An arginine near the end of a helix stands out at this site, its long, charged side chain bordering a surface of leucines, valines and short loops. The target is a Clp R domain-containing protein from Streptosporangiales, possibly a single domain of it, and the binder is a 79-residue helical minibinder.

Target sequence: MFARFTEEARKAVIRAGILALDAGRPTLETDLMLLALAETRPFTLRSFTATAAAVRERVGAGDTGALLSTLGIDVDVVRRRTRAGADDPAAWRLRRSRVRPLRVMLYGPLGQLPLAMHARKVVEVALWRPGPVTGEHLMWGLLADGANGTARVLSDLGVDLRDLVQELGMPVARRSA

Starting binder sequence: MSKKEKKERKKELEELKKKLLKILKKAREFEKFLNEFENSKKGKKSNRRIYRILRRIVKQIIKVLEKLLKLVNKEIKKL

Here is the predicted structure of the unmutated complex.
């Protein structure tokens, strides 16, 4: 599935996966996809005024590293010893399950992770369009589904969603209208 | 990497592995305790919200520990 992604969009999804694996999440969810977009900025959206720090605080990306340190595990040391080559986008794969076609998996050197339903929807909606999957398509996919909570997070952080949608330049309503 | 460097790296990784296994064992015991407490008469009278938060945190810690062990074992095998 990454073959249709721009390099920037691919890196953003990989970053979301790393964030989820580091947090011990059972699935890659839309809150960490949003955080990954805020961190990696695979777009030039002026209306995306939320900082990565503000998004991280709002979504609660987890304190698992701090808790492990309290228990005597220096997570940064373990990660430095085990993460050689993990930043290489070519080492990561995004694949649909052959057995369960609604299941999409991210595979990489740090582990594997299924996409949660709302995160899978973002990727599949973007792939349904002609051309490459861009960072803008990922951002639009997060906004298009009100059930995943992205619009609420960004609105709470002072983002003007109307300006953001206009700047994206993508259909706001149903394509087939 | 020299033979001496490989031996030192392997020793460091084995020490990390031992620490991870020890903490993982304790985390799994604590998860078991939380599961048993939740199903007990006392657990059903307690504030279940705090209890659910603790279970979620412990579960996330266990998943991270299991993943780190996998990565450490993978690095050891390279040596």
């Amino acid at each position: 599935m990454f073959a249709r992604f721009t390099e920037e969009a691919r890196k953003a999804v990989i970053r979301a996966g790393i964030l989820a694996l580091d947090a011990g999440r059972p699935t890659l969810e839309t809150d960490l996809m949003l955080l990954a977009l805020a961190e990696t900025r695979p777009f030039t959206l002026r209306s995306f005024t939320a900082t990565a720090a503000a998004v991280r605080e709002r979504v609660g990306a987890g304190d698992t590293g701090a808790l492990l340190s309290t228990l005597g595990i220096d997570v940064d040391v373990v990660r430095r010893r085990t993460r050689a080559g993990a930043d290489d986008p070519a080492a990561w794969r995004l694949r649909r399950s052959r057995v369960r076609p609604l299941r999409v998996m991210l595979y990489g050197p740090l582990g594997q992770l299924p996409l949660a339903m709302h995160a899978r929807k973002v990727v599949e909606v973007a792939l349904w369009r002609p051309g490459p999957v861009t960072g803008e398509h990922l951002m639009w996919g997060l906004l298009a589904d009100g059930a995943n909570g992205t619009a609420r997070v960004l609105s709470d952080l002072g983002v003007d969603l109307r300006d953001l949608v206009q700047e994206l330049g993508m259909p706001v309503a149903r394509r087939s209208a | 990497m020299s033979k001496k460097e490989k031996k030192e790296r392997k020793k460091e990784l084995e020490e990390l592995k031992k620490k991870l296994l020890k903490i993982l064992k304790k985390a799994r015991e604590f998860e078991k305790f939380l599961n048993e407490f939740e199903n007990s008469k006392k657990g059903k009278k307690s504030n279940r919200r705090i209890y659910r938060i603790l279970r979620r945190i412990v579960k996330q810690i266990i998943k991270v520990l299991e993943k780190l062990l996998k990565l450490v074992n993978k690095e050891i095998k390279k040596l």

Every structure and binding outcome here comes from a model, and none has been measured. Helix 1 of the binder meets that arginine, target R81, along with target L71 and I73. Helix 3 runs from the target's G24 loop past L67, L68 and V78 to T82. Each variant is compared with the parent sequence, meaning the best design so far, and edits always name binder residues.

Q: With R9K, L20E and L71I together, is the binder predicted to hold the target more firmly?

A: No, it is predicted to hold about as firmly, so the parent sequence stays. In helix 1, K9 loses arginine's hydrogen bond to the target R81 backbone, while E20 still rests on target I73. In helix 3, I71 keeps leucine's contacts with target T82 and L110. Elsewhere, binder K19 gains a hydrogen bond to the target G72 backbone, while helix 3 loses some contact with target G24 and P26. The gains and losses may cancel.

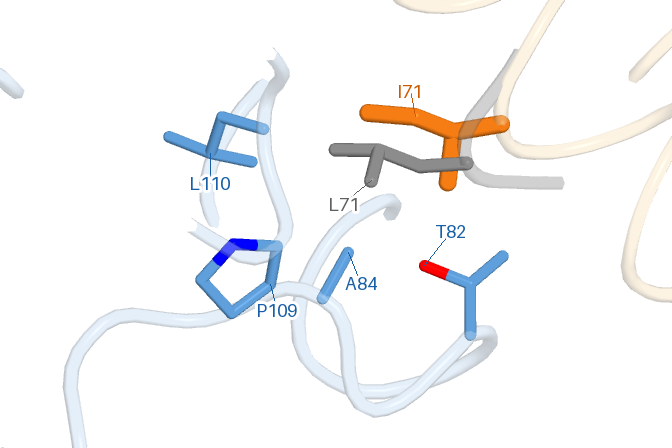
Binder L71I beside target T82, A84, P109 and L110, with the old side chain gray, the new one orange and target residues blue. In every panel, a dashed line is a polar contact in that particular model; a bond that most other predictions lack is treated as absent in the text.

Q: Is the I23R, L71F, E75F variant expected to bind less well than the parent sequence?

A: Yes, weaker binding is predicted, and the model cannot place the binder reliably. In the parent sequence, binder I23 lies against target L71 and I73, and binder L71 and E75 both touch target T82. A charge on the nonpolar patch or bulky rings near T82 could be responsible, but the edits cannot be separated.

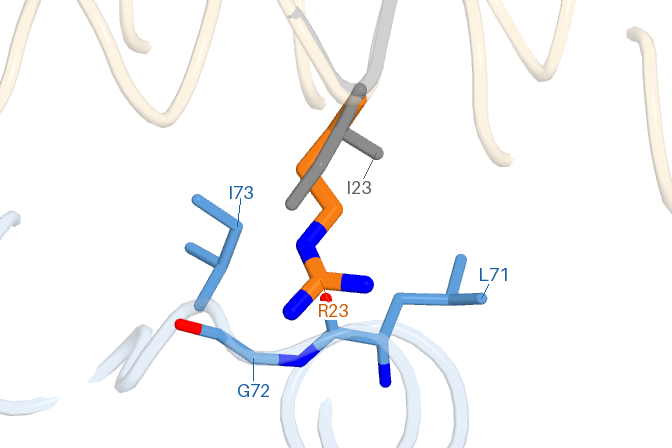
Binder I23R, overlaid on the parent's pose, with target L71, G72 and I73.

Q: Is the L68I variant predicted to be a stronger binder?

A: No, it is predicted to be weaker, with no dependable pose. Binder L68, in helix 3, sits against target V78. Isoleucine is equally nonpolar but branches closer to the backbone, which suggests that shape matters here.

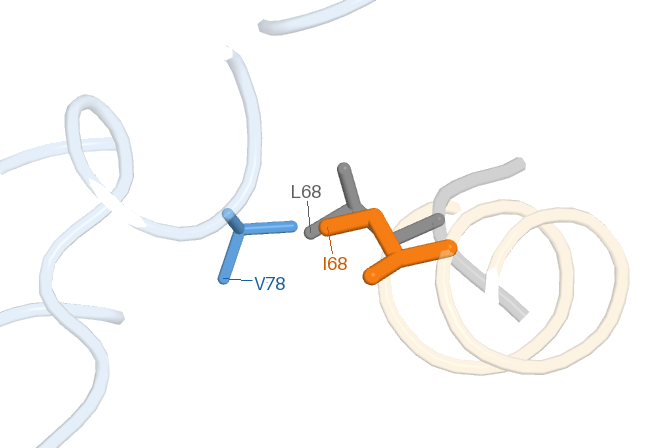
Binder L68I beside target V78.

Q: What verdict would you give E12P, I23K and E75Y together?

A: Unfavourable; predicted binding goes down and the pose becomes uncertain. Proline removes the acid that pairs binder E12 with target R81, and may bend helix 1. Lysine brings a charge toward target L71 and I73, and tyrosine adds bulk near target T82. Any of these could contribute.

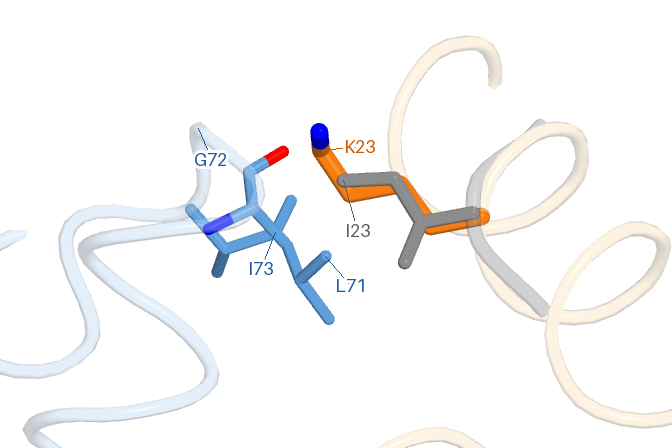
Binder I23K, overlaid on the parent's pose, with target L71, G72 and I73.

Q: If V64N were adopted, would it be worth keeping?

A: No, modelled binding declines, and no clear docking emerges. Binder V64, in helix 3, nestles against target T64 and L68. Asparagine is similar in size, but its amide needs hydrogen-bond partners that this largely nonpolar spot probably lacks.

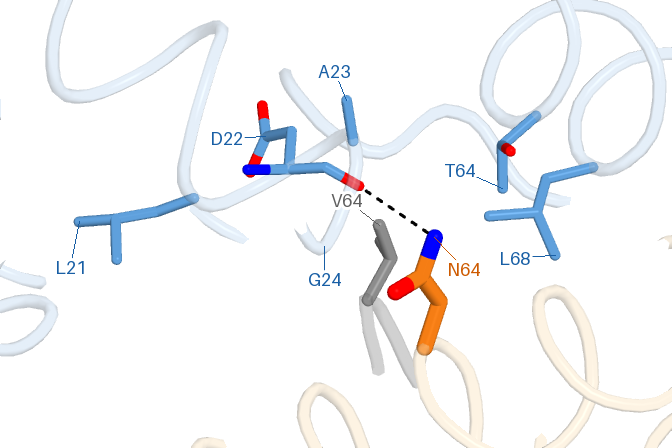
Binder V64N near target L21, G24, T64 and L68.

Q: Give me a call on L20K: keep, cut, or indifferent?

A: Cut; binding is expected to worsen, and the model settles on no convincing pose. Binder L20 offers a nonpolar surface to target I73. Yet glutamate was tolerated here alongside other edits, so simply being charged is not enough to explain it. The contacts leave lysine's cost unexplained.

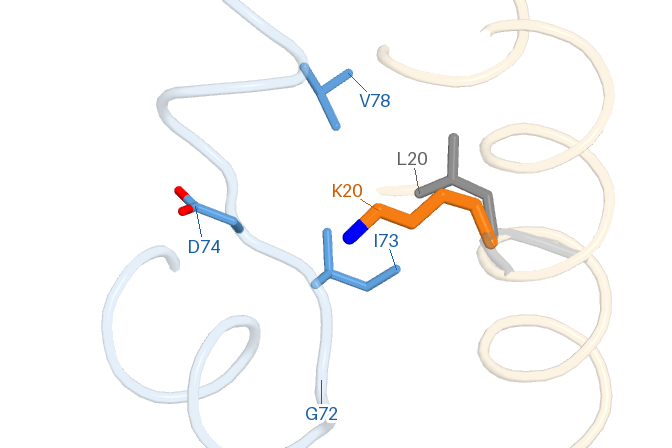
Binder L20K, overlaid on the parent's pose, with target G72, I73, D74 and V78.

Q: With L16F, is the binder predicted to hold the target more firmly?

A: No, less firmly by prediction, and its placement is unreliable. Binder L16, in helix 1, only grazes target V78 and R81. Light contact need not mean spare room, and a rigid ring may crowd the target or the binder's own helices.

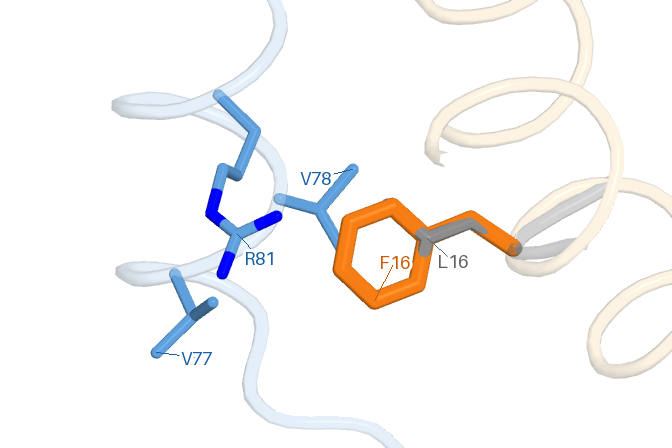
Binder L16F beside target V77, V78 and R81.

Q: Is the K63R variant expected to bind less well than the parent sequence?

A: No; far better binding is predicted, and this becomes the parent sequence. Binder K63, in helix 3, lies against target G24 and P26. Arginine keeps those contacts and the positive charge, and adds a hydrogen bond to the G24 backbone. Glycine leaves its backbone accessible, which plausibly suits arginine's broad, hydrogen-donating tip.

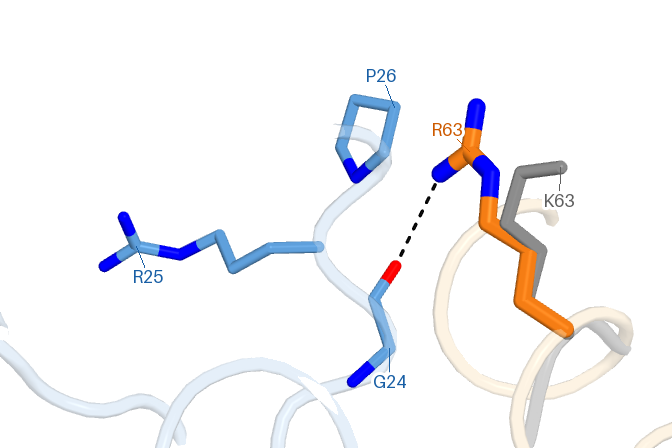
Binder K63R beside target G24, R25 and P26.

Q: Is the R9K variant predicted to be a stronger binder?

A: No, it is predicted to bind about as well, and R9 stays. Arginine's hydrogen bond to the target R81 backbone disappears, and lysine finds no lasting contact. That bond apparently contributes little.

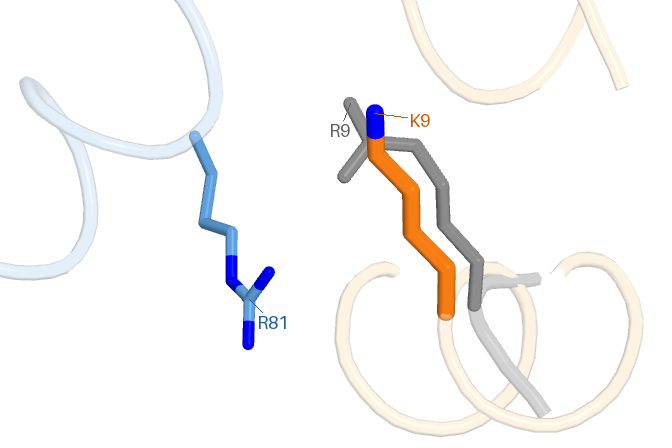
Binder R9K beside target R81.

Q: What verdict would you give V64M?

A: Very unfavourable; computed binding drops sharply, leaving no trustworthy pose. Methionine is nonpolar like valine but longer, and may overfill the space against target T64 and L68. Taken with V64N, this suggests the position needs to be both compact and nonpolar.

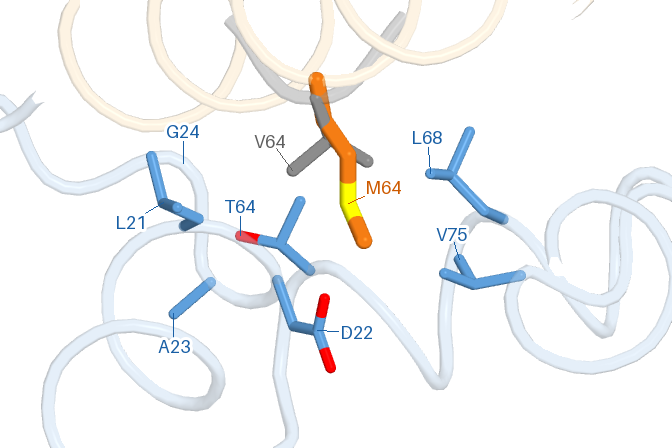
Binder V64M near target L21, G24, T64, L68 and V75.

Q: If R63T were adopted, would it be worth keeping?

A: No, predicted binding declines. Threonine still touches target G24, but loses the backbone hydrogen bond and the contact with target P26. It seems too short to cover the loop.

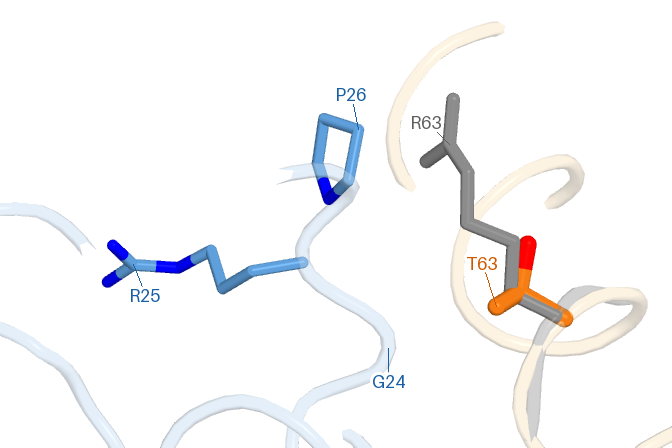
Binder R63T beside target G24, R25 and P26.

Q: Give me a call on E75Q: keep, cut, or indifferent?

A: Keep; modelled binding improves, and Q75 joins R63 in the parent sequence. Glutamate, late in helix 3, simply rests on target T82. Glutamine keeps that contact and hydrogen-bonds to the T82 backbone, and unlike glutamate it can donate to a carbonyl. Binder K67 also gains a bond to the target Q112 backbone. Either bond, or the removal of charge, may help.

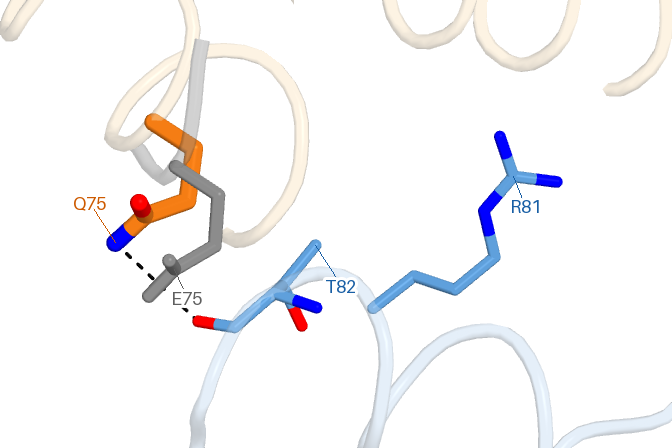
Binder E75Q beside target R81 and T82.

Q: With I61A, is the binder predicted to hold the target more firmly?

A: No, it is expected to hold less firmly. Binder I61, in helix 3, covers target L67 and L68, whereas alanine reaches only L68. Binder V64 also loses touch with target T64. New contacts from binder I57 to target D63 and L67, and a hydrogen bond from binder Q60 to target T64, apparently do not make up for the lost packing.

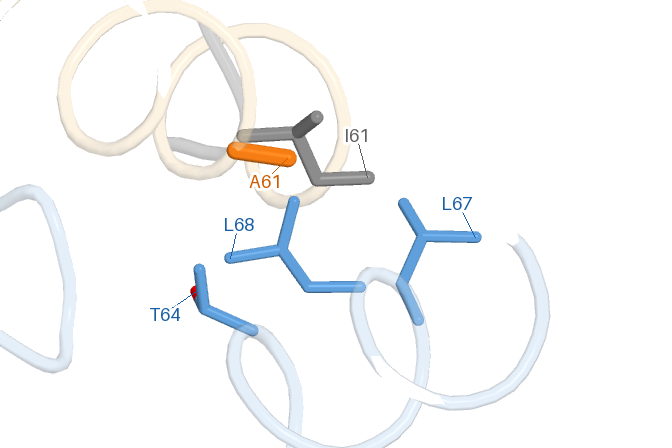
Binder I61A beside target T64, L67 and L68.

Q: Is the R63Q variant expected to bind less well than the parent sequence?

A: Yes, much weaker binding is predicted. Glutamine only brushes target G24, giving up the hydrogen bond and the contact with target P26. It is longer than threonine yet fares worse, so length alone is not the explanation. Arginine's combination of reach, charge and hydrogen bonding seems to count.

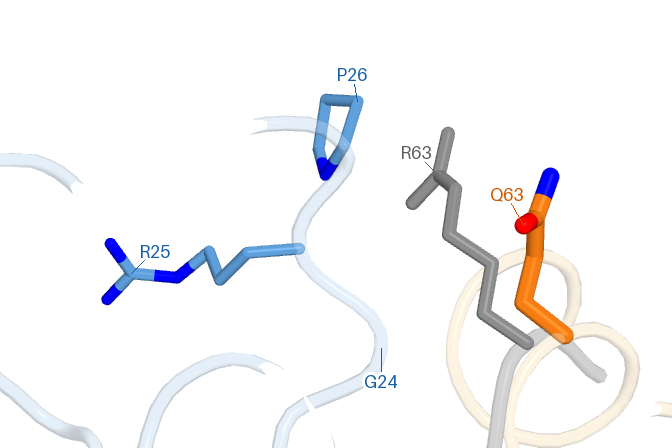
Binder R63Q beside target G24, R25 and P26.

Q: Is the R9Y, I23V, Q60N variant predicted to be a stronger binder?

A: Yes, it is predicted to be stronger, and all three edits carry forward. Y9 retains a hydrogen bond to the target R81 backbone and adds packing against target R83. The smaller V23 still meets target L71 and I73, and N60, in helix 3, still meets target G24. Binder Q75 loses its hydrogen bond to target T82. The tyrosine contact is a possible source of the gain, but no variant isolates it.

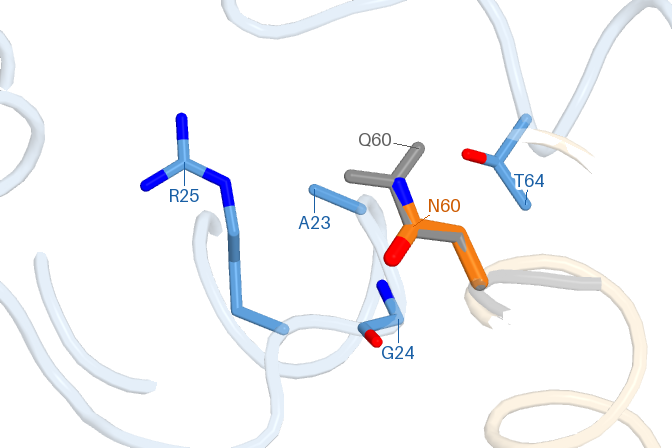
Binder Q60N near target A23, G24, R25 and T64.

That variant is the best overall, carrying R9Y, I23V, Q60N, K63R and E75Q. It is predicted to bind far better than the starting design, with a confidently modelled interface.

Final binder sequence: MSKKEKKEYKKELEELKKKLLKVLKKAREFEKFLNEFENSKKGKKSNRRIYRILRRIVKNIIRVLEKLLKLVNKQIKKL

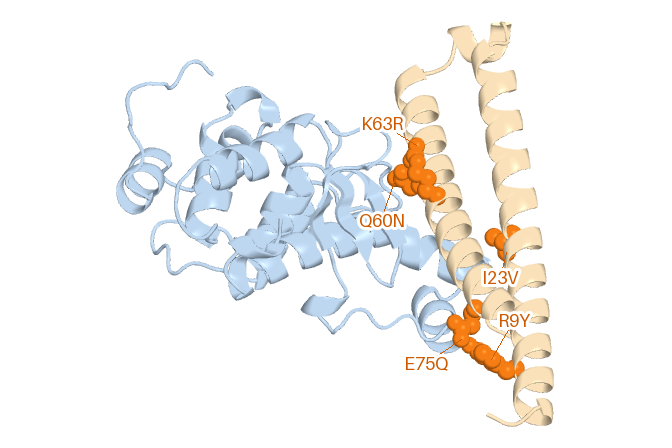
The whole final complex, with the target pale blue, the binder pale orange and side chains that differ from the start as orange spheres.

For this target, the predictions favor a closely fitted nonpolar centre with backbone hydrogen bonds around its edge. Binder I61, V64, L65 and L68 cover target L67, L68, I73 and V78, while binder L16, L20 and V23 meet target V78, I73 and L71. Position 61 appears to need bulk, 64 a compact nonpolar side chain, and 68 the shape of leucine.

At the edge, the clearest preference is arginine at binder position 63, facing target G24 and P26. Glutamine is favored over glutamate at 75, beside target T82. The best design also keeps binder E12 paired with target R81, and binder K19 and K67 bonded to the backbones of target G72 and Q112, though none was tested alone. Position 9 appears more forgiving.

The predictions argue against phenylalanine at binder position 16, lysine at 20, alanine at 61, threonine or glutamine at 63, asparagine or methionine at 64, and isoleucine at 68. Positive charge at 23, proline at 12 and aromatic rings at 71 or 75 also deserve caution, though they were tried only in combination.